Variants of a minibinder against a Pasteurellaceae DUF4298 domain-containing protein

Target, a DUF4298 domain-containing protein from Pasteurellaceae: MRKEEIQNMQDRYNEWVELLPELEKGIEQWKKSIELLEPLCQFYSDPKWRELHDNFDEELDTKGNYSVLSEDALWNALSDQHRLALEWLKLSTAHITKE

Starting minibinder: SLRAIRAFRRKVDDFARAVPPSQARDAQRLIDFILPVLERLERLGDPADTAAVLAVLDEALRGSLKFFRRRGAKYDERERRRRGQ

Predicted complex (target, then binder):
């Protein structure tokens, strides 16, 4: 192999070295999402959620986000989490089973 | 083993039948991913790798069924309210 081809491989490896800690941070962020969303999932699934949606009229500090009592906030959050979980599964399974 | 993969294909069929109709399209996307993986495992033949992948896929099917059942129930609730308005 020529020097240029070896250098191209080195440049790819150098980029990987910088990427690895970001991927590890991504794993920790995913673990955090599990901690955040499990109680939200239980709350959204509880029949009381609908009662609160209809009847709770006090102001929440939403910090610019939709209310957890809005029709779509938790619907979307749980859908997004499941979609991301399946994307992780697809990518990791494809890598592990590649020829 | 081929026996383990055939048993898993039955689990995929059971999953498809159990998913609420409103969620069938999204569930089919998971099935469409899983079936090619099973084909690769049949061809590769390594029993230890097969068992490990099937265990992860089994957990994914069970967890996804739970998710789709909850989402289907919520979908039905939302649809009833839309029709009742």
């Amino acid at each position: 192999m020529r020097k240029e081809e070896i250098q191209n491989m080195q440049d790819r490896y150098n980029e990987w070295v910088e990427l690895l800690p970001e991927l590890e941070k991504g794993i920790e962020q995913w673990k955090k999402s599990i901690e955040l969303l499990e109680p939200l999932c239980q709350f959204y699934s509880d029949p009381k959620w609908r009662e609160l949606h209809d009847n709770f009229d006090e102001e929440l500090d939403t910090k610019g986000n939709y209310s957890v009592l809005s029709e779509d906030a938790l619907w979307n959050a749980l859908s997004d989490q499941h979609r991301l979980a399946l994307e992780w599964l697809k990518l990791s399974t494809a890598h592990i089973t590649k020829e | 083993s081929l026996r383990a993969i055939r048993a898993f294909r039955r689990k995929v069929d059971d999953f498809a039948r159990a998913v609420p109709p409103s969620q069938a399209r999204d569930a089919q996307r998971l099935i469409d991913f899983i079936l090619p993986v099973l084909e690769r495992l049949e061809r590769l033949g390594d029993p230890a790798d097969t068992a490990a992948v099937l265990a992860v896929l089994d957990e994914a099917l069970r967890g996804s069924l739970k998710f789709f059942r909850r989402r289907g129930a919520k979908y039905d609730e939302r649809e009833r309210r839309r029709r009742g308005q």

All structures and binding outcomes described here came from computational prediction, and none was measured.

With R71M, the binder was predicted to hold the target more weakly than the starting design, which remained the baseline. R71, in binder helix 3, had lain against target W75 and hydrogen-bonded to its backbone. The mutant could not be placed reliably on the target. Methionine cannot donate that hydrogen bond, which may have mattered in this sequence background.

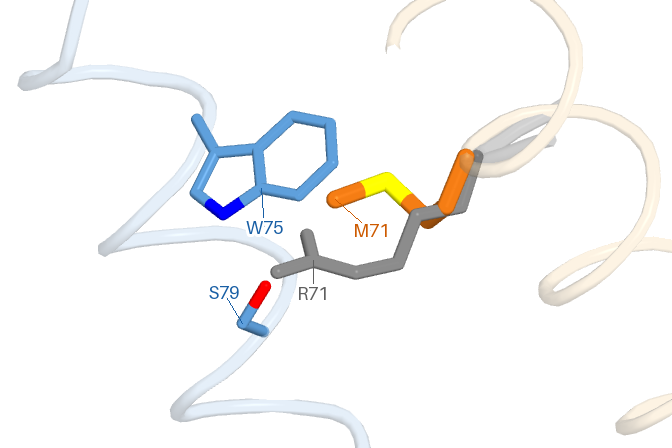
R71M beside target W75 and S79, with the old side chain in gray, the new one in orange and target residues in blue. Here and below, any dashes link polar atoms that lie close in one sampled model; the text goes by what most predictions agree on, which may be fewer bonds.

Once F33I was introduced, the design became a tighter predicted binder and the new baseline. In binder helix 2, F33 had contacted target L89, K90 and T93, whereas I33 contacted L86, L89 and K90. The smaller, branched side chain may have fitted this leucine-rich surface better. Elsewhere, binder L41 met target T97, binder R71 met target S79, and binder R78 hydrogen-bonded to the target E71 backbone. Binder L57 and F67 lost their contacts with target L89 and S79, respectively.

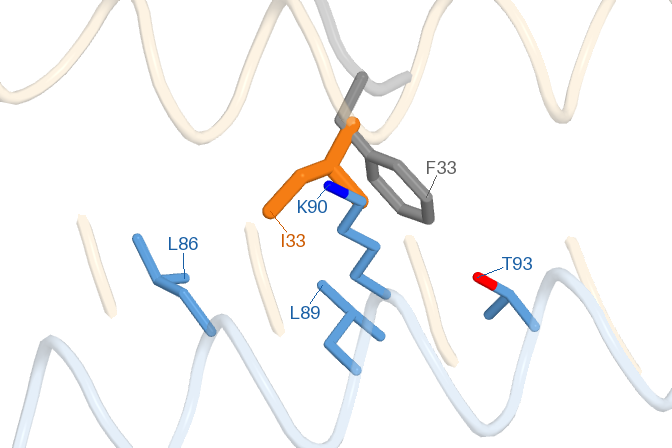
F33I with target L86, L89, K90 and T93.

The R40M+Y75L mutant fell far short of the baseline in predicted binding and was set aside. Binder R40 had rested against target T97 and hydrogen-bonded to it, while binder Y75 had leaned on target W75. No dependable complex emerged. Removal of either the hydrogen-bond donor or the aromatic ring could have been responsible.

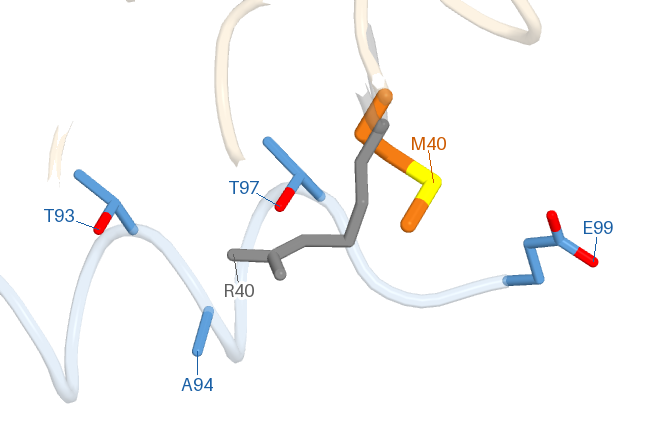
R40M with target T93, A94, T97 and E99.

The R40S+V53K form was predicted to grip the target far less tightly, and the baseline stood. Binder S40 only grazed target T97, without the hydrogen bond arginine had made. Binder K53 kept valine's contact with T97 and added packing and a backbone hydrogen bond at target I96, but binder L41 and L44 both came away from T97. The new contacts apparently did not repay the looser fit around this threonine.

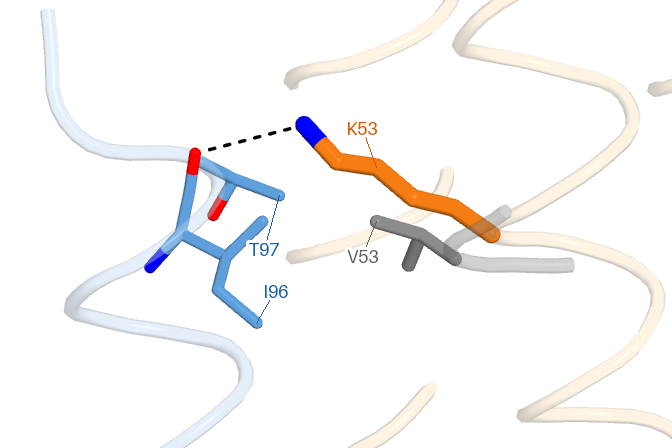
V53K with target I96 and T97.

With S64Y+R78L, the target was expected to be held far more weakly, and neither change was kept. Binder S64 had hydrogen-bonded to target H82. Binder R78 had formed salt bridges with target E71 and D72, hydrogen bonds with Y44 and the E71 backbone, and a packing contact with W75. The mutant's placement was uncertain. Leucine cannot pair with the acidic residues, and tyrosine may have been too bulky beside H82.

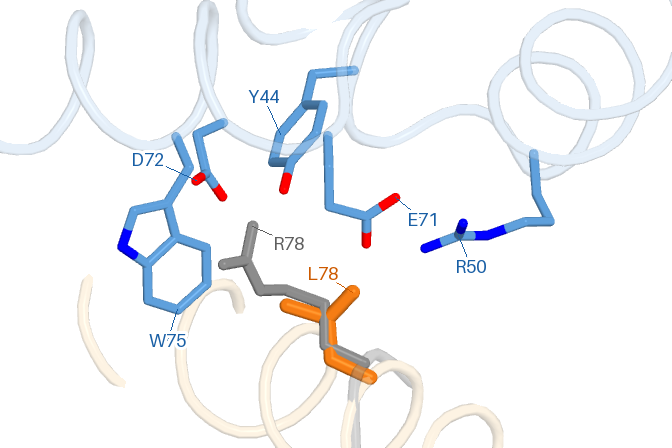
R78L with target Y44, E71, D72 and W75.

Introducing V37T+R71M+K74H gave a far weaker predicted binder, leaving the baseline unchanged. Binder V37 had rested on target T93, which T37 only brushed. Binder M71 still met target W75 but lacked arginine's backbone hydrogen bond and S79 contact. Binder H74 stayed against target Y44 and W75 but lost lysine's contact with W49 and hydrogen bond to the Y44 backbone. Binder R78 also lost its hydrogen bond to the target E71 backbone. The combined loss of polar anchoring was a plausible cause.

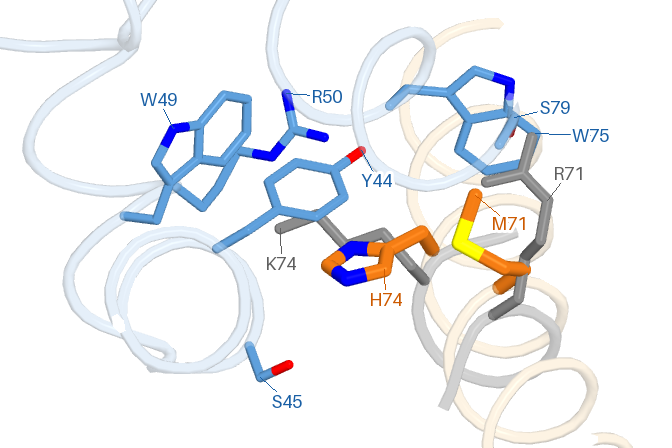
K74H and R71M with target Y44, W49, W75 and S79.

The L44Y+V53Q+R78N mutant greatly underperformed the baseline in modelled binding and was dropped. Binder L44 had contacted target T97 and E99, binder V53 had contacted T97, and binder R78 had paired with target E71 and D72. No trustworthy arrangement was obtained. Loss of the charge at position 78 was again a candidate, as was disturbed packing around T97.

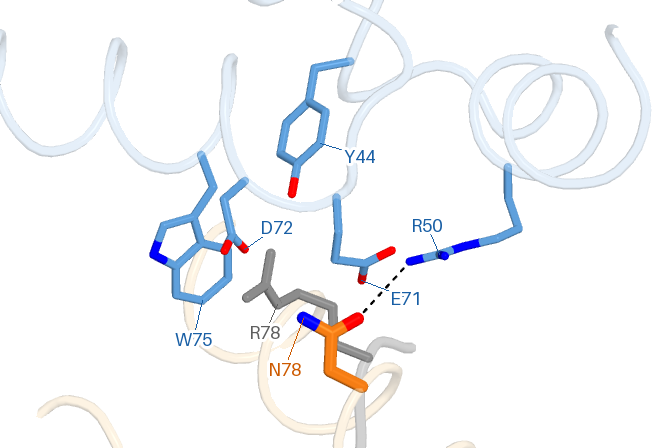
R78N with target Y44, E71, D72 and W75.

The F67H form was predicted to grip the target about as tightly as the baseline, which was retained. In binder helix 3, F67 had lain against target L78 and H82, while H67 kept only the H82 contact. A smaller, more polar ring thus seemed adequate here.

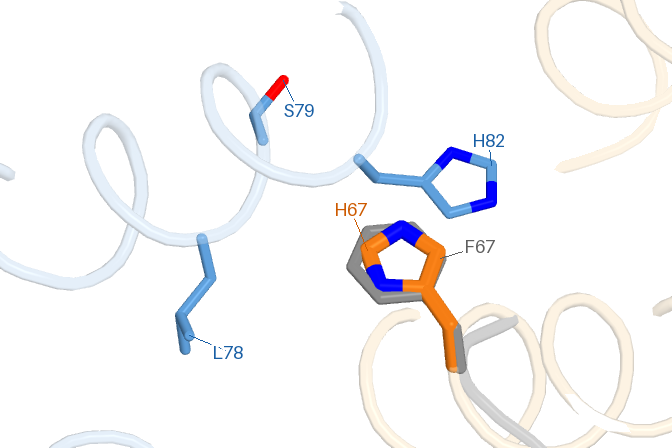
F67H with target L78, S79 and H82.

With R29V+R71H, the computed hold on the target was far weaker, and the pair was not adopted. Binder position 29 only skimmed target L86, before and after. Binder H71 lay against target W75 and hydrogen-bonded to S79, but lacked arginine's bond to the W75 backbone. Binder V37 also parted from target T93, and binder K74 from target W49. These scattered losses did not clearly explain so large a decline.

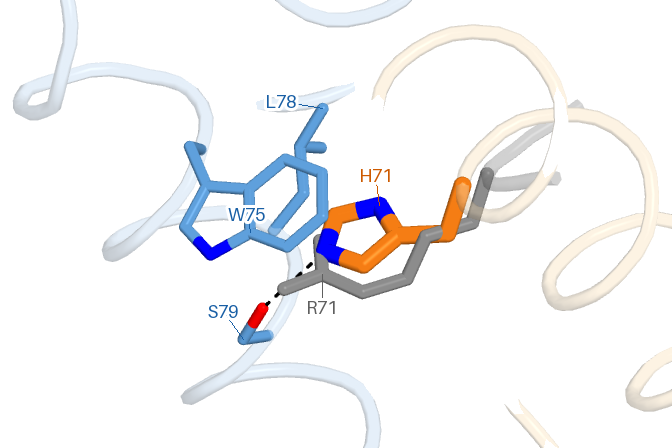
R71H with target W75, L78 and S79.

Once V37T+V56I was introduced, the design became a tighter binder in the prediction, and both changes entered the baseline. Binder T37 only brushed target T93 and T97, where valine had sat against T93, and binder position 56 remained marginal to target L89. Farther away, binder R71 exchanged its hydrogen bond to the target W75 backbone for one to S79, against which it no longer packed. The contacts did not account for the gain.

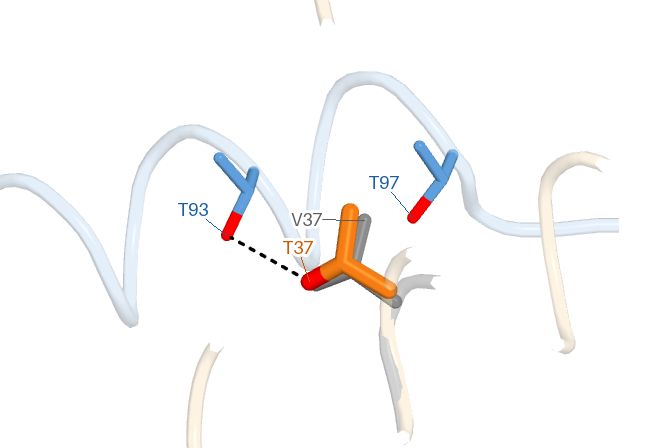
V37T with target T93 and T97.

Predicted binding of the K74N+R81E mutant lay far below that of the baseline, which stayed in place. Binder K74 had reached across target Y44, W49 and W75 and hydrogen-bonded to the Y44 backbone, while binder R81 had formed a salt bridge with target D54 and touched R50. Both changes removed positive charge near R50, yet no reliable complex resulted. Asparagine may have been too short to span the aromatic residues, and glutamate may have repelled D54.

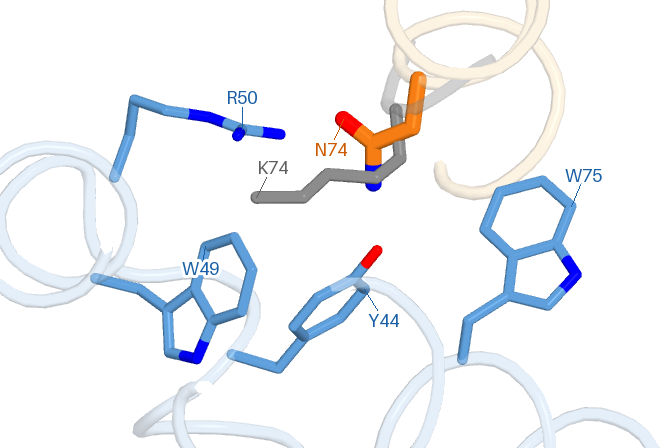
K74N with target Y44, W49, R50 and W75.

The L30R+I33L+K74D form was computed to grip far less tightly and was discarded. Binder L30 had contacted target L86, beside binder I33 on target L86, L89 and K90. The mutant had no well-defined position on the target. Arginine on the leucine surface or aspartate at the aromatic site of binder K74 could each have been costly, and the effect of the conservative I33L could not be separated from theirs.

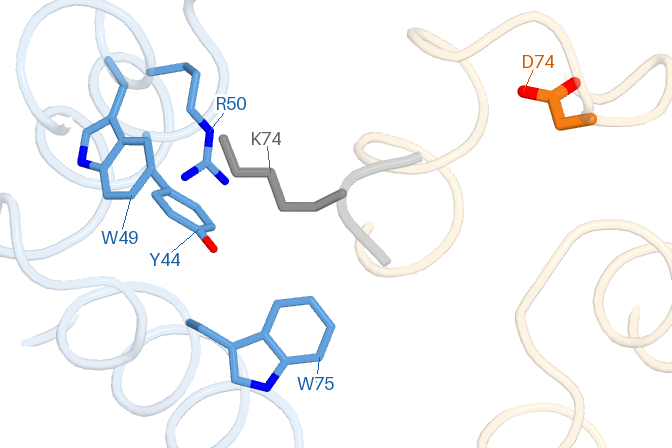
K74D, with the mutant laid onto the earlier design's pose, beside target Y44, W49, R50 and W75.

With I33D+A60I, the target was predicted to be held far more weakly, so the baseline was kept. Binder I33 had sat against the target leucines, and binder A60 had scarcely reached target L89. The new contacts could not be assigned with confidence. A carboxylate probably suited this nonpolar surface poorly, although crowding at position 60 was also possible.

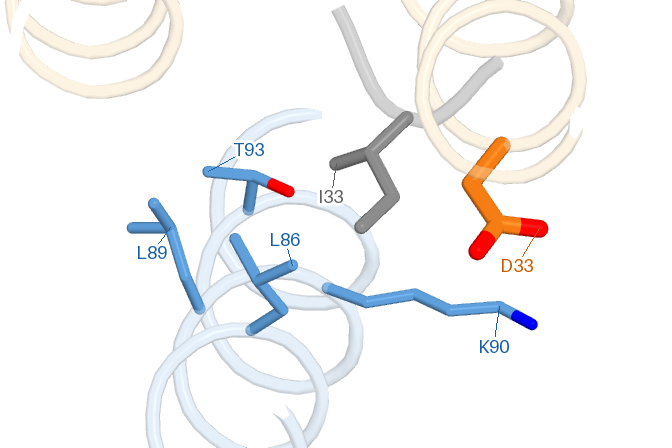
I33D with target L86, L89, K90 and T93.

Introducing I33E alone produced a far weaker predicted binder, which was not carried forward. Binder E33 gave up isoleucine's packing against target L86, L89 and K90 and only grazed K90, forming no salt bridge with it. The salt bridge from binder R43 to target E99 also disappeared. This single change supported the inference that position 33 needed a nonpolar side chain, despite the nearby lysine.

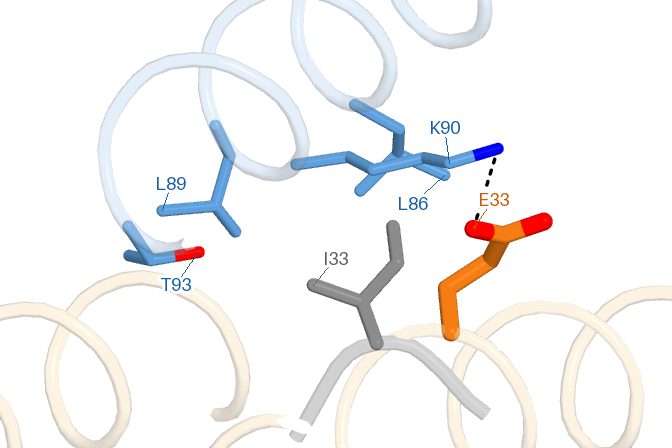
I33E with target L86, L89, K90 and T93.

The L57K+K74Y+R78V mutant trailed the baseline by a wide margin in predicted binding and was set aside. Binder L57 had been at the edge of contact with target L89 and T93, while binder K74 and R78 had engaged the target's aromatic cluster and the acidic E71 and D72. No convincing binding geometry was found. Replacing both long, basic side chains probably removed important anchors, though the added charge at position 57 may have contributed.

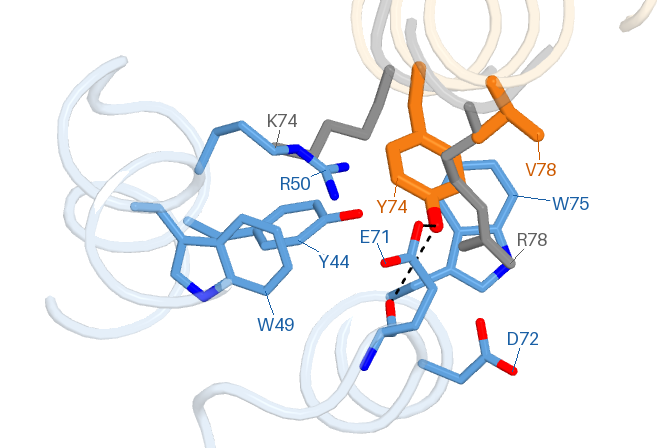
K74Y and R78V with target Y44, W49, E71, D72 and W75.

The R29V+F67H form was predicted to grip the target more tightly and became the baseline. Binder V29 settled against target L86, which arginine had hardly reached, and binder H67 again kept target H82 while losing L78. Binder R71 regained its hydrogen bond to the target W75 backbone and packed against S79 instead of bonding to it, and binder E77 gained packing against target R50. Since F67H alone had been about neutral, valine's nonpolar contact may have helped. However, that comparison involved an earlier baseline, and V29 had not packed this way alongside R71H.

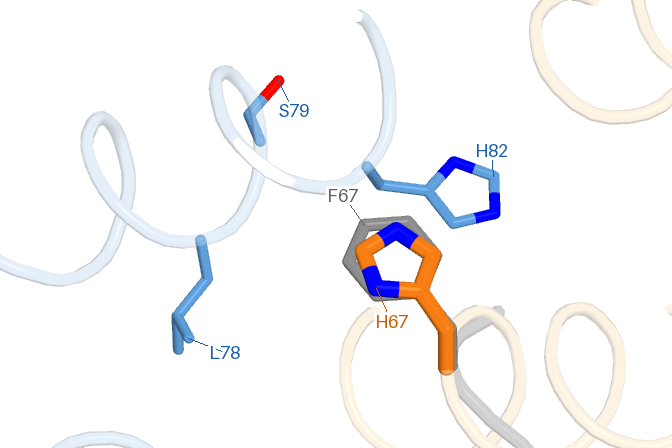
F67H with target L78, S79 and H82.

With D49L+R70L+R71M, the target was expected to be held more tightly, and all three changes were kept. Binder L49 lightly touched target I96, where aspartate had made no consistent contact, and binder position 70 shifted from target C41 to S45. Binder M71 kept the contact with target W75 but not the hydrogen bond or the S79 contact. Binder V53, L57 and H67 gained packing against target I96, L89 and L78, respectively, and binder K74 no longer lay close to the like charge of target R50. Broader nonpolar packing may have offset the lost hydrogen bond. Because R71M alone had been unfavorable in the starting design, its effect may have depended on context or been outweighed by the other changes.

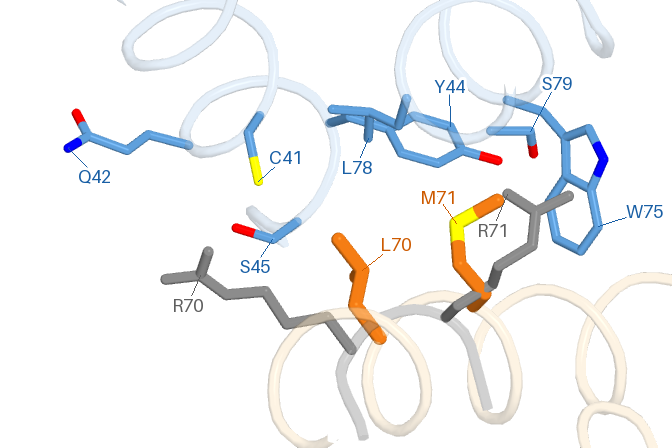
R71M and R70L with target C41, S45, W75 and S79.

This mutant was the best design overall, with far better predicted binding than the start. It carried R29V+F33I+V37T+D49L+V56I+F67H+R70L+R71M.

Final sequence: SLRAIRAFRRKVDDFARAVPPSQARDAQVLIDIILPTLERLERLGDPALTAAVLAILDEALRGSLKHFRLMGAKYDERERRRRGQ

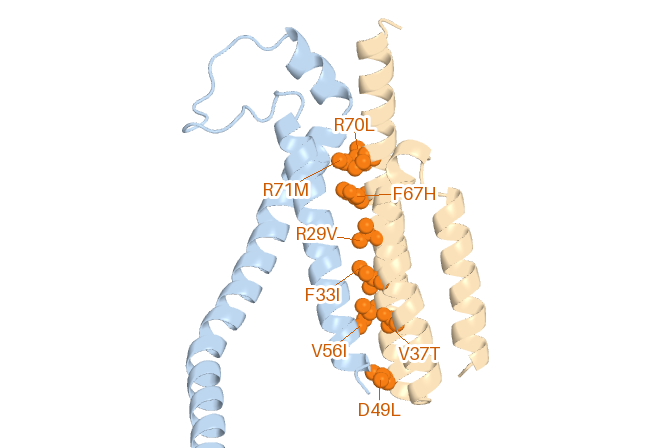
The whole final complex, with the target in pale blue, the binder in pale orange and side chains that differ from the start as orange spheres.

Overall, the predictions favored aliphatic side chains at binder positions 29, 30 and 33, facing the target surface formed by L86, L89 and K90. The evidence was clearest at position 33, where isoleucine surpassed phenylalanine and far surpassed glutamate. Nearby, the favored designs kept binder R40, L41 and L44 around target T97, a small nonpolar residue at binder position 53, and binder R43 paired with target E99. Target H82 was met by a hydrogen bond from binder S64 and by rings at positions 67 and 68, with either phenylalanine or histidine accepted at 67. Target W75 was flanked by binder Y75 and by arginine or, in a suitable background, methionine at position 71.

The predictions also favored retaining the long, charged side chains of binder helix 3: K74 against target Y44 and W75, E77 with target R50, R78 with target E71 and D72, and R81 with target D54. They argued against placing charge on the leucine surface, loosening the packing around target T97, or replacing binder R40, K74 or R78, although those three residues were only ever changed together with others.